Designing a nanobody against the putative glutamine amidotransferase MTH_191

The site considered here, on the putative glutamine amidotransferase MTH_191 of Methanothermobacter thermautotrophicus, posed a problem of mixed chemistry. Its loops, helices and strands brought together acids, lysines, backbone polar groups and hydrophobic side chains. A binder to such a surface has to cover the nonpolar parts while compensating the polar groups for the water they lose.

Target sequence: CGIAGVVYKDGKLHSVGADMTRMLHALQHRGPDSAGFAIYGGLGLEENDYLLNIEVKDKPGLLDMVKETVELVSPIGSDEVIPSVENHIIYRCRITLESFSQLKPLIMDIDSIDDVIVLNGSHSFEMIKDVGSVLEIADRYDTWSKKGTHAIGHTRFSTESIVDRYHAHPFQSYIIPDITVVHNGQITNYWKIREPLERKGHIFETNNDTECIVHYVADKLASGYSLEEALEQSVKDMDGPFSYIVGTPQGVGIAKDQLGLRPGVMAENDEVFAVASEEVSLREVMDTSEVEQISPGEVRVYEI

Starting nanobody (VHH) sequence: EVQLVESGGGLVQPGGSLRLSCAASGFTFSSYAMAWYRQAPGKGRELVAGISSGGSTDYADSVKGRFTISRDNAKNTLYLQMNSLRPEDTAVYYCAARIWTHSGYSDYWGQGTLVTVSS

Co-folded model of the target and the binder:
């Protein structure tokens, strides 16, 4: 698995989709089976608008059921259908909600339809995740043209899973707007982390330890922690070899476990912050001789 | 206009107690997380306690078991009950609101209230 992140410090639109495509492609070594992107800052949605991103099996009448369900809550603005593999389409639509709190309930209603999975809903970032190589996904979704202020991404290989769009990184929490995580490694005490979160009302959709990370970080942010404070606390509370990158509407944060067993490098200049599992990826967006290893237990936050 | 006004600070002996209050206005108080931060002389501002809109709480390790954060949504007021106070708790205490929007978050701060713990 490989993870990467890029942040442009000036807060202006840059070709972060192309940047992340090159960074993730450089992390592909053999037999890729999925890739994922969270591209922040470029959607340009009106204040109360959201983009829904829905995997729908390509069969008669099903997309109409999805649209009808959405329309119980909001008129559909612009929309599009992106053909995907394995007899699925990706349906994307703009909606308007009275408040953020309506988003997760709507997602759950749409998810209740057989053969339909909501990949995400968001305001400030675009999630792209699918099966295939980085370049196949980049062509399918045209990641090369996506602009934004920052992005995070993940690539992996798997010999076991053939349909895993929903379980691909990034993972997202809905307790606060637009928090995503990509992760490399293992959280070995994740049940001890998960149980208190469930008591507070967090809803876990999977047994994936990355989902545990995103809920943990979102819970700390919702409780008033800064991003840096949330990540520092996570390093104390979580066991196992891990590295993760969190995306927020304002930037990215990086955390590495106390043992520091997973690879990771970062660099910055006056314009750009970058982090990646491997130096070859980082160099796709930065030409520098000063590359820094992420230290055991290190937390770093880059906010615009 | 968001406004946060702290009160309840003062001088107290070690082992004593104080209750801080923060009156909030200019936003829908019940919808957002609130927090207490503190800043000791010559040090950076640090999180003391946070409380979500739904009432879930978290505490810095240094105050767990001694401090209790709470909120009264009907009165738009945030509280910090501080028990078993120690000299190292001496600081200016700030009420903060983190208001999440579609383009990120905005932090709003009060002017602070001084707590001095000394014998």
């Amino acid at each position: 698995c490989g993870i990467a992140g890029v942040v442009y410090k000036d807060g202006k639109l840059h070709s972060v989709g192309a940047d992340m495509t090159r960074m993730l492609h450089a992390l592909q070594h053999r037999g890729p089976d999925s890739a994922g992107f969270a591209i922040y800052g470029g959607l340009g949605l009106e204040e109360n608008d959201y983009l829904l991103n829905i995997e729908v099996k390509d069969k008669p009448g099903l997309l109409d059921m999805v649209k009808e369900t959405v329309e119980l809550v909001s008129p559909i603005g612009s929309d599009e259908v992106i053909p995907s593999v394995e007899n699925h389409i990706i349906y994307r639509c703009r909606i308007t909600l009275e408040s953020f709190s309506q988003l997760k309930p709507l997602i759950m209603d749409i998810d209740s339809i057989d053969d339909v999975i909501v990949l995400n809903g968001s305001h400030s970032f675009e999630m792209i995740k699918d099966v295939g190589s980085v370049l196949e996904i980049a062509d399918r979704y045209d990641t090369w043209s996506k602009k934004g202020t920052h992005a995070i991404g993940h690539t992996r290989f798997s010999t076991e899973s053939i349909v895993d769009r929903y379980h691909a990184h990034p993972f997202q929490s809905y307790i606060i707007p637009d928090i995503t995580v990509v992760h490399n490694g293992q959280i070995t005490n994740y049940w001890k982390i998960r149980e208190p979160l469930e008591r507070k009302g967090h809803i876990f959709e999977t047994n994936n330890d990355t989902e545990c990370i995103v809920h943990y970080v979102a819970d700390k942010l919702a409780s008033g922690y800064s991003l840096e404070e949330a990540l520092e606390q996570s390093v104390k509370d979580m066991d196992g070899p891990f590295s993760y990158i969190v995306g927020t509407p304002q930037g990215v944060g990086i955390a590495k476990d106390q043992l520091g067993l997973r690879p990771g490098v970062m660099a910055e200049n006056d314009e750009v912050f970058a982090v990646a599992s491997e130096e070859v990826s980082l160099r796709e967006v930065m030409d520098t001789s000063e590359v820094e290893q992420i230290s055991p237990g290190e937390v770093r936050v880059y906010e615009i | 206009e968001v406004q946060l006004v702290e009160s309840g600070g003062g001088l107290v002996q070690p082992g004593g107690s104080l209750r801080l209050s923060c009156a909030a206005s200019g936003f829908t108080f019940s919808s957002y997380a609130m927090a207490w931060y503190r800043q000791a002389p010559g040090k950076g501002r640090e999180l003391v306690a946070g409380i979500s809109s739904g009432g879930s709480t978290d505490y810095a390790d240094s105050v767990k078991g001694r401090f209790t954060i709470s909120r009264d949504n009907a009165k738009n007021t945030l509280y910090l009950q501080m028990n078993s106070l120690r000299p190292e708790d001496t600081a200016v205490y700030y009420c903060a609101a983190r208001i999440w929007t579609h383009s990120g978050y905005s932090d709003y701060w009060g002017q602070g209230t001084l707590v001095t713990v000394s014998s």

All structures and binding effects described here were predicted by computation, and none was measured at the bench. Residues are numbered sequentially along each chain, not by an antibody scheme. In each trial a script made substitutions in the parent sequence, meaning the best design up to that point. The starting nanobody could not be placed on the target with confidence.

The first trial changed Ala33 to Ile in CDR1, and the variant fared as poorly as the parent sequence in silico. Neither had a reliable pose, so there were no contacts by which to judge the larger side chain. The substitution was dropped.

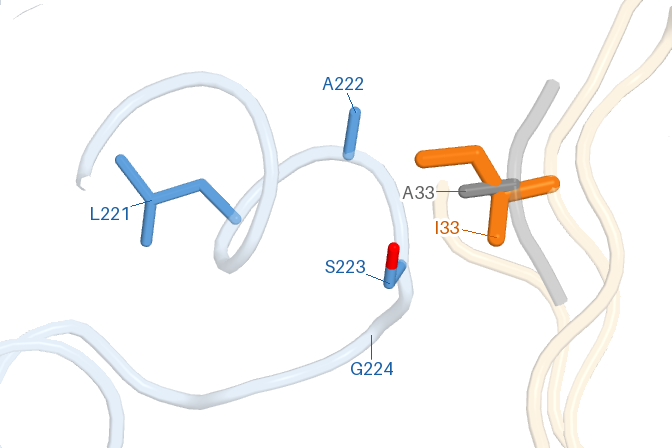
Binder Ala33 to Ile near target Leu221, Ala222, Ser223 and Gly224, with the old side chain in gray, the new one in orange and target residues in blue. Each close-up shows one of several predicted models, with close polar atoms joined by dashes; a bond that most other predictions lack is treated as absent in the text.

The second trial combined Ser56 to Asn in CDR2 with Ala96 to Thr and Tyr105 to Phe in CDR3. It did no better in silico. The binding mode remained undefined, and the starting sequence stayed as the parent.

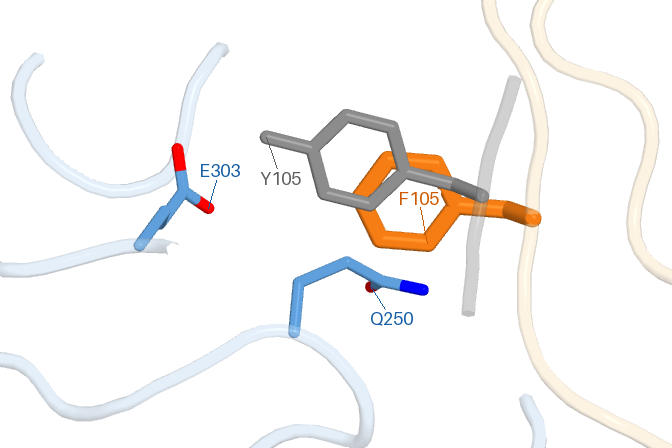
Binder Tyr105 to Phe, shown with target Gln250 and Glu303.

In the third trial, Asp58 to Asn in CDR2 was paired with Ala96 to Thr, and the computed result was equally poor. Removing a charge and adding a branched polar side chain produced no credible complex, and neither change was kept.

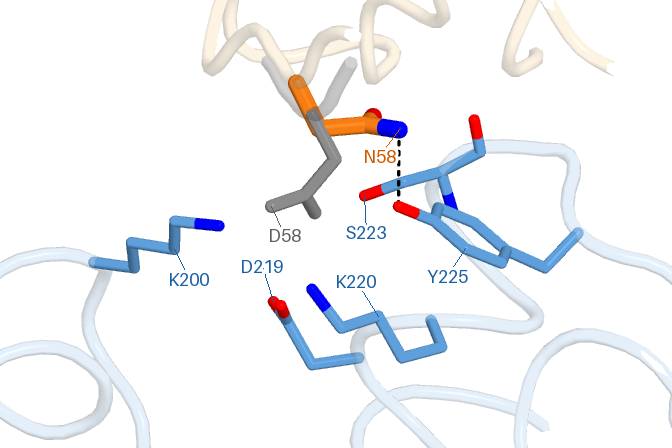
Binder Asp58 to Asn, with target Lys200, Asp219, Lys220, Ser223 and Tyr225.

The fourth trial made Ser56 to Asn, Ser106 to Thr and Asp107 to Gln. This variant far outperformed the parent sequence in silico and replaced it. A confident pose appeared, yet binder Asn56 only grazed target Ser223, and the two CDR3 residues made no lasting contact with the target. Direct contacts therefore did not explain the gain. An effect on the conformation or charge of CDR3 was plausible, but no single substitution could be credited.

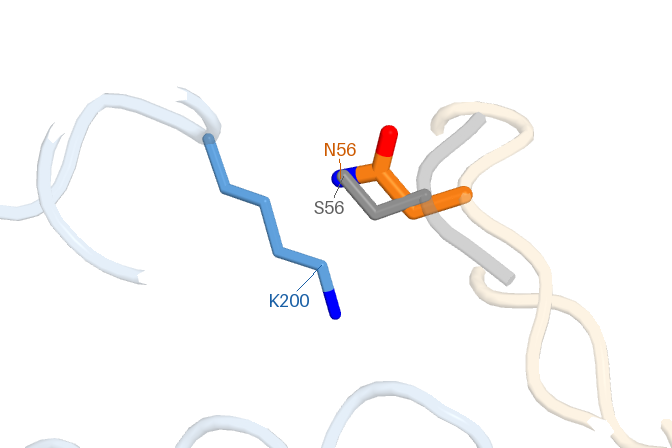
Binder Ser56 to Asn, shown with target Lys200.

Ala33 to Trp and Ser52 to Phe came in the fifth trial, which underperformed by a wide margin in silico and was discarded. In the parent, binder Ala33 had lightly touched the target stretch from Leu221 to Gly224, and Ser52 of CDR2 had brushed target Ala222 and Ser223. With both aromatics present, the defined pose was lost. Probably there was too little room for one or both rings.

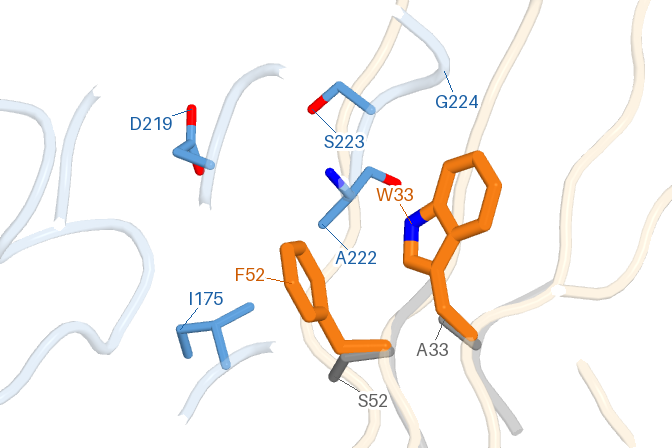
Binder Ala33 to Trp and Ser52 to Phe, with the old binder laid onto the new pose, near target Ile175, Asp219, Ala222, Ser223 and Gly224.

The sixth trial changed Arg98 to Met and His102 to Arg in CDR3. It underperformed in silico, and the parent sequence stood. Binder Arg98 had hydrogen-bonded to the backbone of target Gly224, rested on Ser226 and formed a salt bridge with Glu229, whereas methionine, lacking the charge and the hydrogen-bond donors, merely lay against Gly224. Binder Arg102 kept histidine's packing on target Tyr50 and His123 and gained bonds to Glu47 and Asn48, but lost the backbone hydrogen bond to Ser124. Elsewhere, binder Ala33 and Ala35 packed more closely, while Ile51 lost its backbone bond to target Ser223 and binder Trp100 came away from target Leu221. Losing Arg98 was a likely cost, though it was not tested alone.

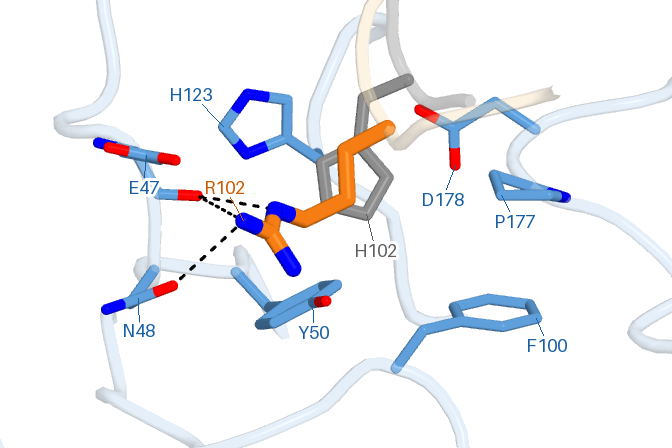
Binder His102 to Arg among target Glu47, Asn48, Tyr50, Phe100, His123, Pro177 and Asp178.

With Ala96 to Val and Thr106 to Ser, the seventh trial outperformed the parent sequence in silico, and both substitutions were carried forward. Neither position held a steady target contact before or after, so any benefit was presumably internal to the nanobody. The return to Ser106 also showed that threonine was not needed there to maintain a pose.

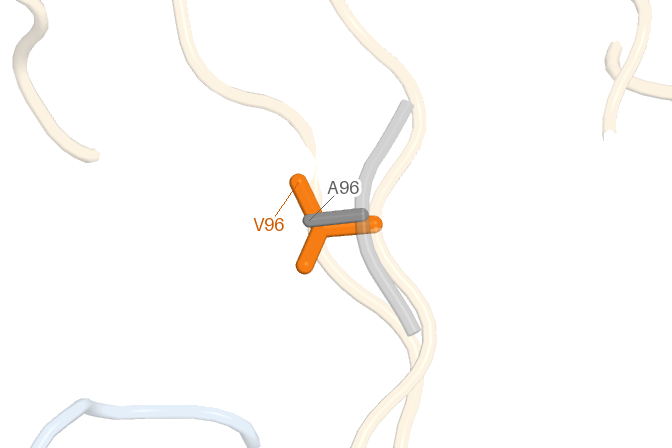
Binder Ala96 to Val, with no target residue close enough to be drawn.

The eighth trial made the single substitution Gln107 to Lys, which greatly underperformed in silico and was rejected. Glutamine had made no persistent contact with the target, yet lysine left the complex without a trustworthy pose. The contacts offered no explanation. Since the designs with Asp107 had also lacked a pose, a reasonable inference was that this position preferred an uncharged residue.

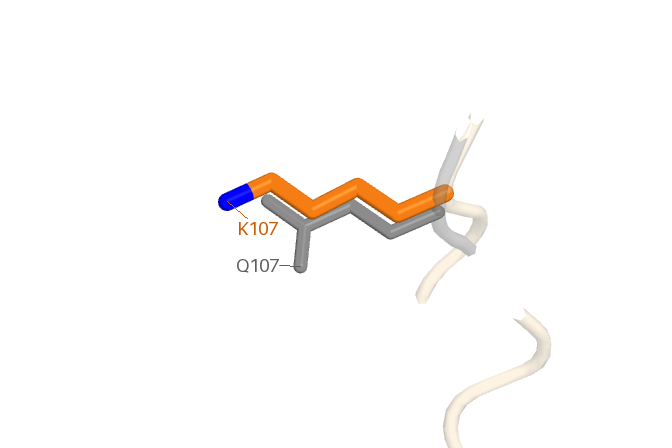
Binder Gln107 to Lys, with no target residue within drawing distance.

The ninth trial brought together Ser31 to Asp, Ala33 to Val, Ala35 to Ser, Ser53 to Thr and Gln107 to Ser. The set outperformed the parent sequence in silico and was adopted whole. Binder Val33 now packed against target Ala222 and Ser223, which alanine had only skimmed. Binder Ser35 remained at the edge of contact with target Gly224, and the other new residues made no stable contacts. The gain came despite loss of the backbone bond from binder Ile51 to target Ser223 and the salt bridge from binder Arg98 to target Glu229. Better filling at position 33 was the most visible candidate, but its share could not be separated.

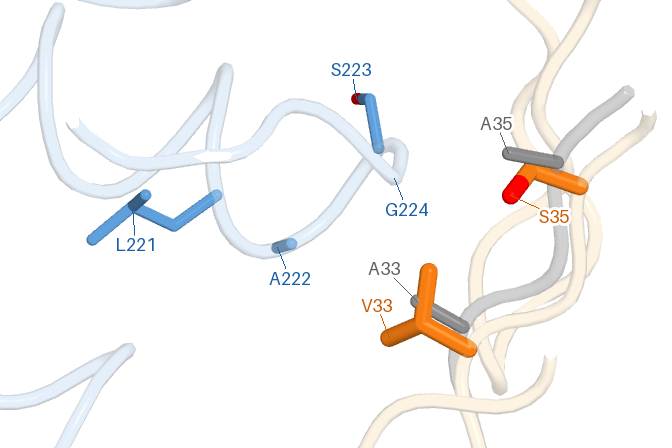
Binder Ala33 to Val and Ala35 to Ser beside target Leu221, Ala222, Ser223 and Gly224.

Ser103 to Glu and Ser107 to Gln, in the tenth trial, roughly matched the parent sequence in silico and were not kept. Like serine, binder Glu103 hardly reached target Pro249 and Gln250, and residue 107 stayed out of contact. Binder Tyr105 gained packing on target Glu303, perhaps offsetting the packing that binder Val33 and Trp100 lost on target Ser223 and Ile179, respectively.

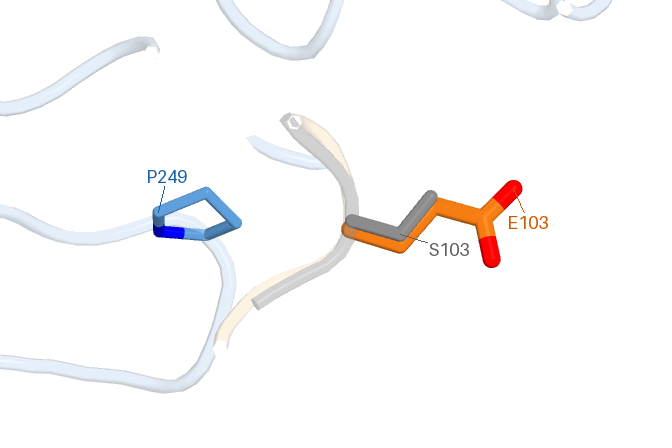
Binder Ser103 to Glu, shown with target Pro249.

The eleventh trial paired Gly54 to Ser in CDR2 with Ser107 to Gln. Performance in silico was essentially unchanged, and the parent sequence was retained. Neither position engaged the target. Binder Trp100 again lost its packing on target Ile179, which suggested that this contact mattered little.

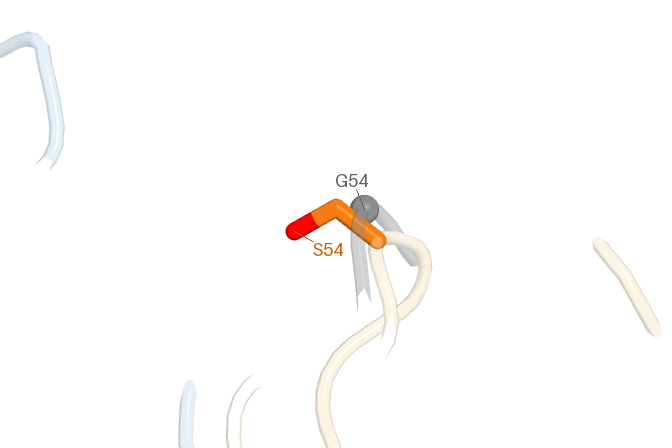
Binder Gly54 to Ser, with no target residue near enough to show.

In the twelfth trial, Val33 to Ile and Asp58 to Glu slightly outperformed the parent sequence in silico and were carried forward. Binder Ile33 covered target Ala222 and Ser223, as valine had. Binder Asp58 had formed a salt bridge with target Lys220 and a hydrogen bond with Tyr225. The longer glutamate gave up that hydrogen bond but reached both Lys200 and Lys220 and lay against Ser223 and Tyr225. It also approached the like charge of target Asp219, which may have limited the gain.

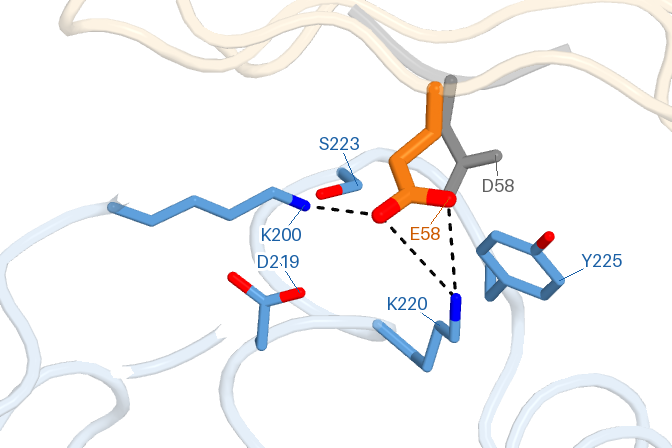
Binder Asp58 to Glu among target Lys200, Asp219, Lys220, Ser223 and Tyr225.

The thirteenth trial changed only His102 to Val. The variant outperformed the parent sequence in silico and took its place. Histidine's hydrogen bonds to target His123 and the Glu47 backbone disappeared. Valine preserved the backbone hydrogen bond to target Ser124 and the packing on Tyr50 and His123, and added contacts with Phe100, Pro177 and Asp178. A compact nonpolar side chain seemed to fit this partly aromatic patch well enough to outweigh the lost polar bonds.

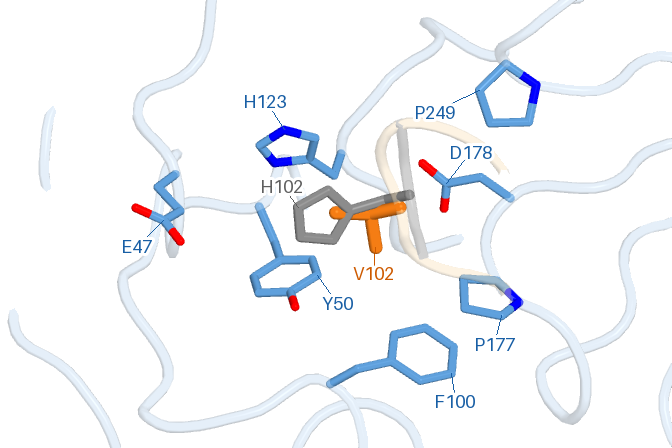
Binder His102 to Val, with target Glu47, Tyr50, Phe100, His123, Pro177, Asp178 and Pro249.

Val102 to Tyr and Ser103 to Phe made up the fourteenth trial, which ran about level with the parent sequence in silico and was not adopted. Binder Tyr102 still lay against target Tyr50 and His123, but exchanged valine's other contacts for hydrogen bonds to Asn48. Binder Phe103 made only glancing contacts, and Glu58 gained a hydrogen bond to target Tyr225. The new interactions may have balanced the lost ones, so valine was apparently not the only workable residue at 102.

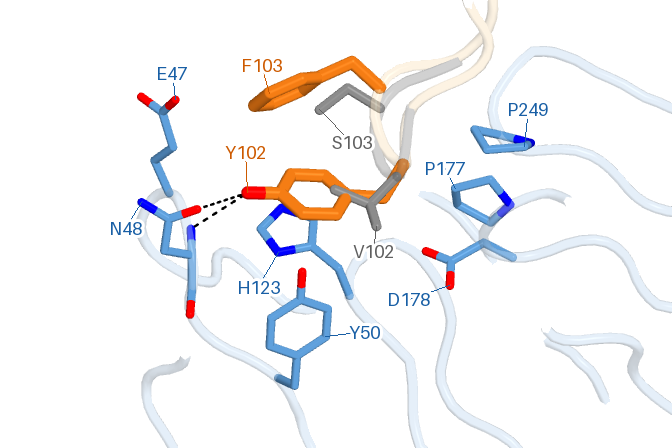
Binder Val102 to Tyr and Ser103 to Phe near target Glu47, Asn48, Tyr50, His123, Pro177, Asp178 and Pro249.

The fifteenth trial introduced Glu58 to Ser and Tyr105 to Leu. It underperformed in silico, leaving the parent sequence in place. Binder Ser58 hydrogen-bonded to the backbone of target Ser223 but could not replace the salt bridges to Lys200 and Lys220. Binder Leu105 kept the backbone bond to target Gln250 while losing tyrosine's packing on Gln250 and Glu303 and its hydrogen bond to Glu303. Binder Arg98 and Val102 also lost some packing, although Trp100 regained target Ile179. Either substitution could have caused the decline.

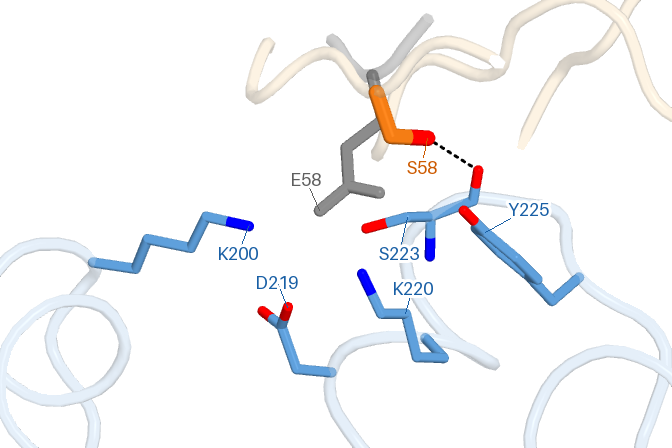
Binder Glu58 to Ser, with target Lys200, Asp219, Lys220, Ser223 and Tyr225.

The best design overall came from the thirteenth trial. It far outperformed the starting nanobody in silico and had a confidently predicted interface. It differed from the start by carrying Asp31, Ile33, Ser35, Thr53, Asn56, Glu58, Val96, Val102 and Ser107.

Final sequence: EVQLVESGGGLVQPGGSLRLSCAASGFTFSDYIMSWYRQAPGKGRELVAGISTGGNTEYADSVKGRFTISRDNAKNTLYLQMNSLRPEDTAVYYCVARIWTVSGYSSYWGQGTLVTVSS

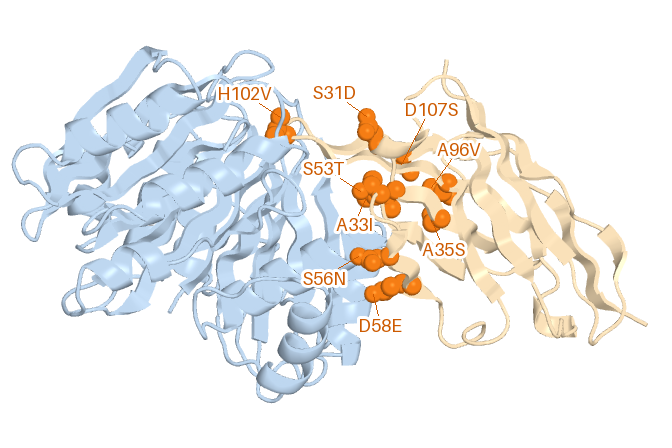
The whole final complex, with the target in pale blue, the binder in pale orange and side chains that differ from the start as orange spheres.

Taken together, the predictions favored a binder that gripped the target segment from Lys220 to Glu229. This meant a medium-sized branched hydrophobe at position 33 against target Ala222 and Ser223, an acid at 58 long enough to reach target Lys200 and Lys220, and arginine at 98 bonding to the target Gly224 backbone. The unaltered framework took part too, with binder Tyr37 hydrogen-bonding to target Gly224 and Glu229, and binder Leu47 covering target Gly224 and Tyr225.

Further along CDR3, the favored model placed binder Trp100 on target Ile176 and Leu221, valine at 102 in the patch around target Tyr50 and His123, and tyrosine at 105 against target Gln250 and Glu303. The predictions disfavored paired bulky aromatics at 33 and 52, the variants that gave up Arg98 or both Glu58 and Tyr105, and charge, most clearly lysine, at 107, where neutral serine or glutamine served without any steady target contact.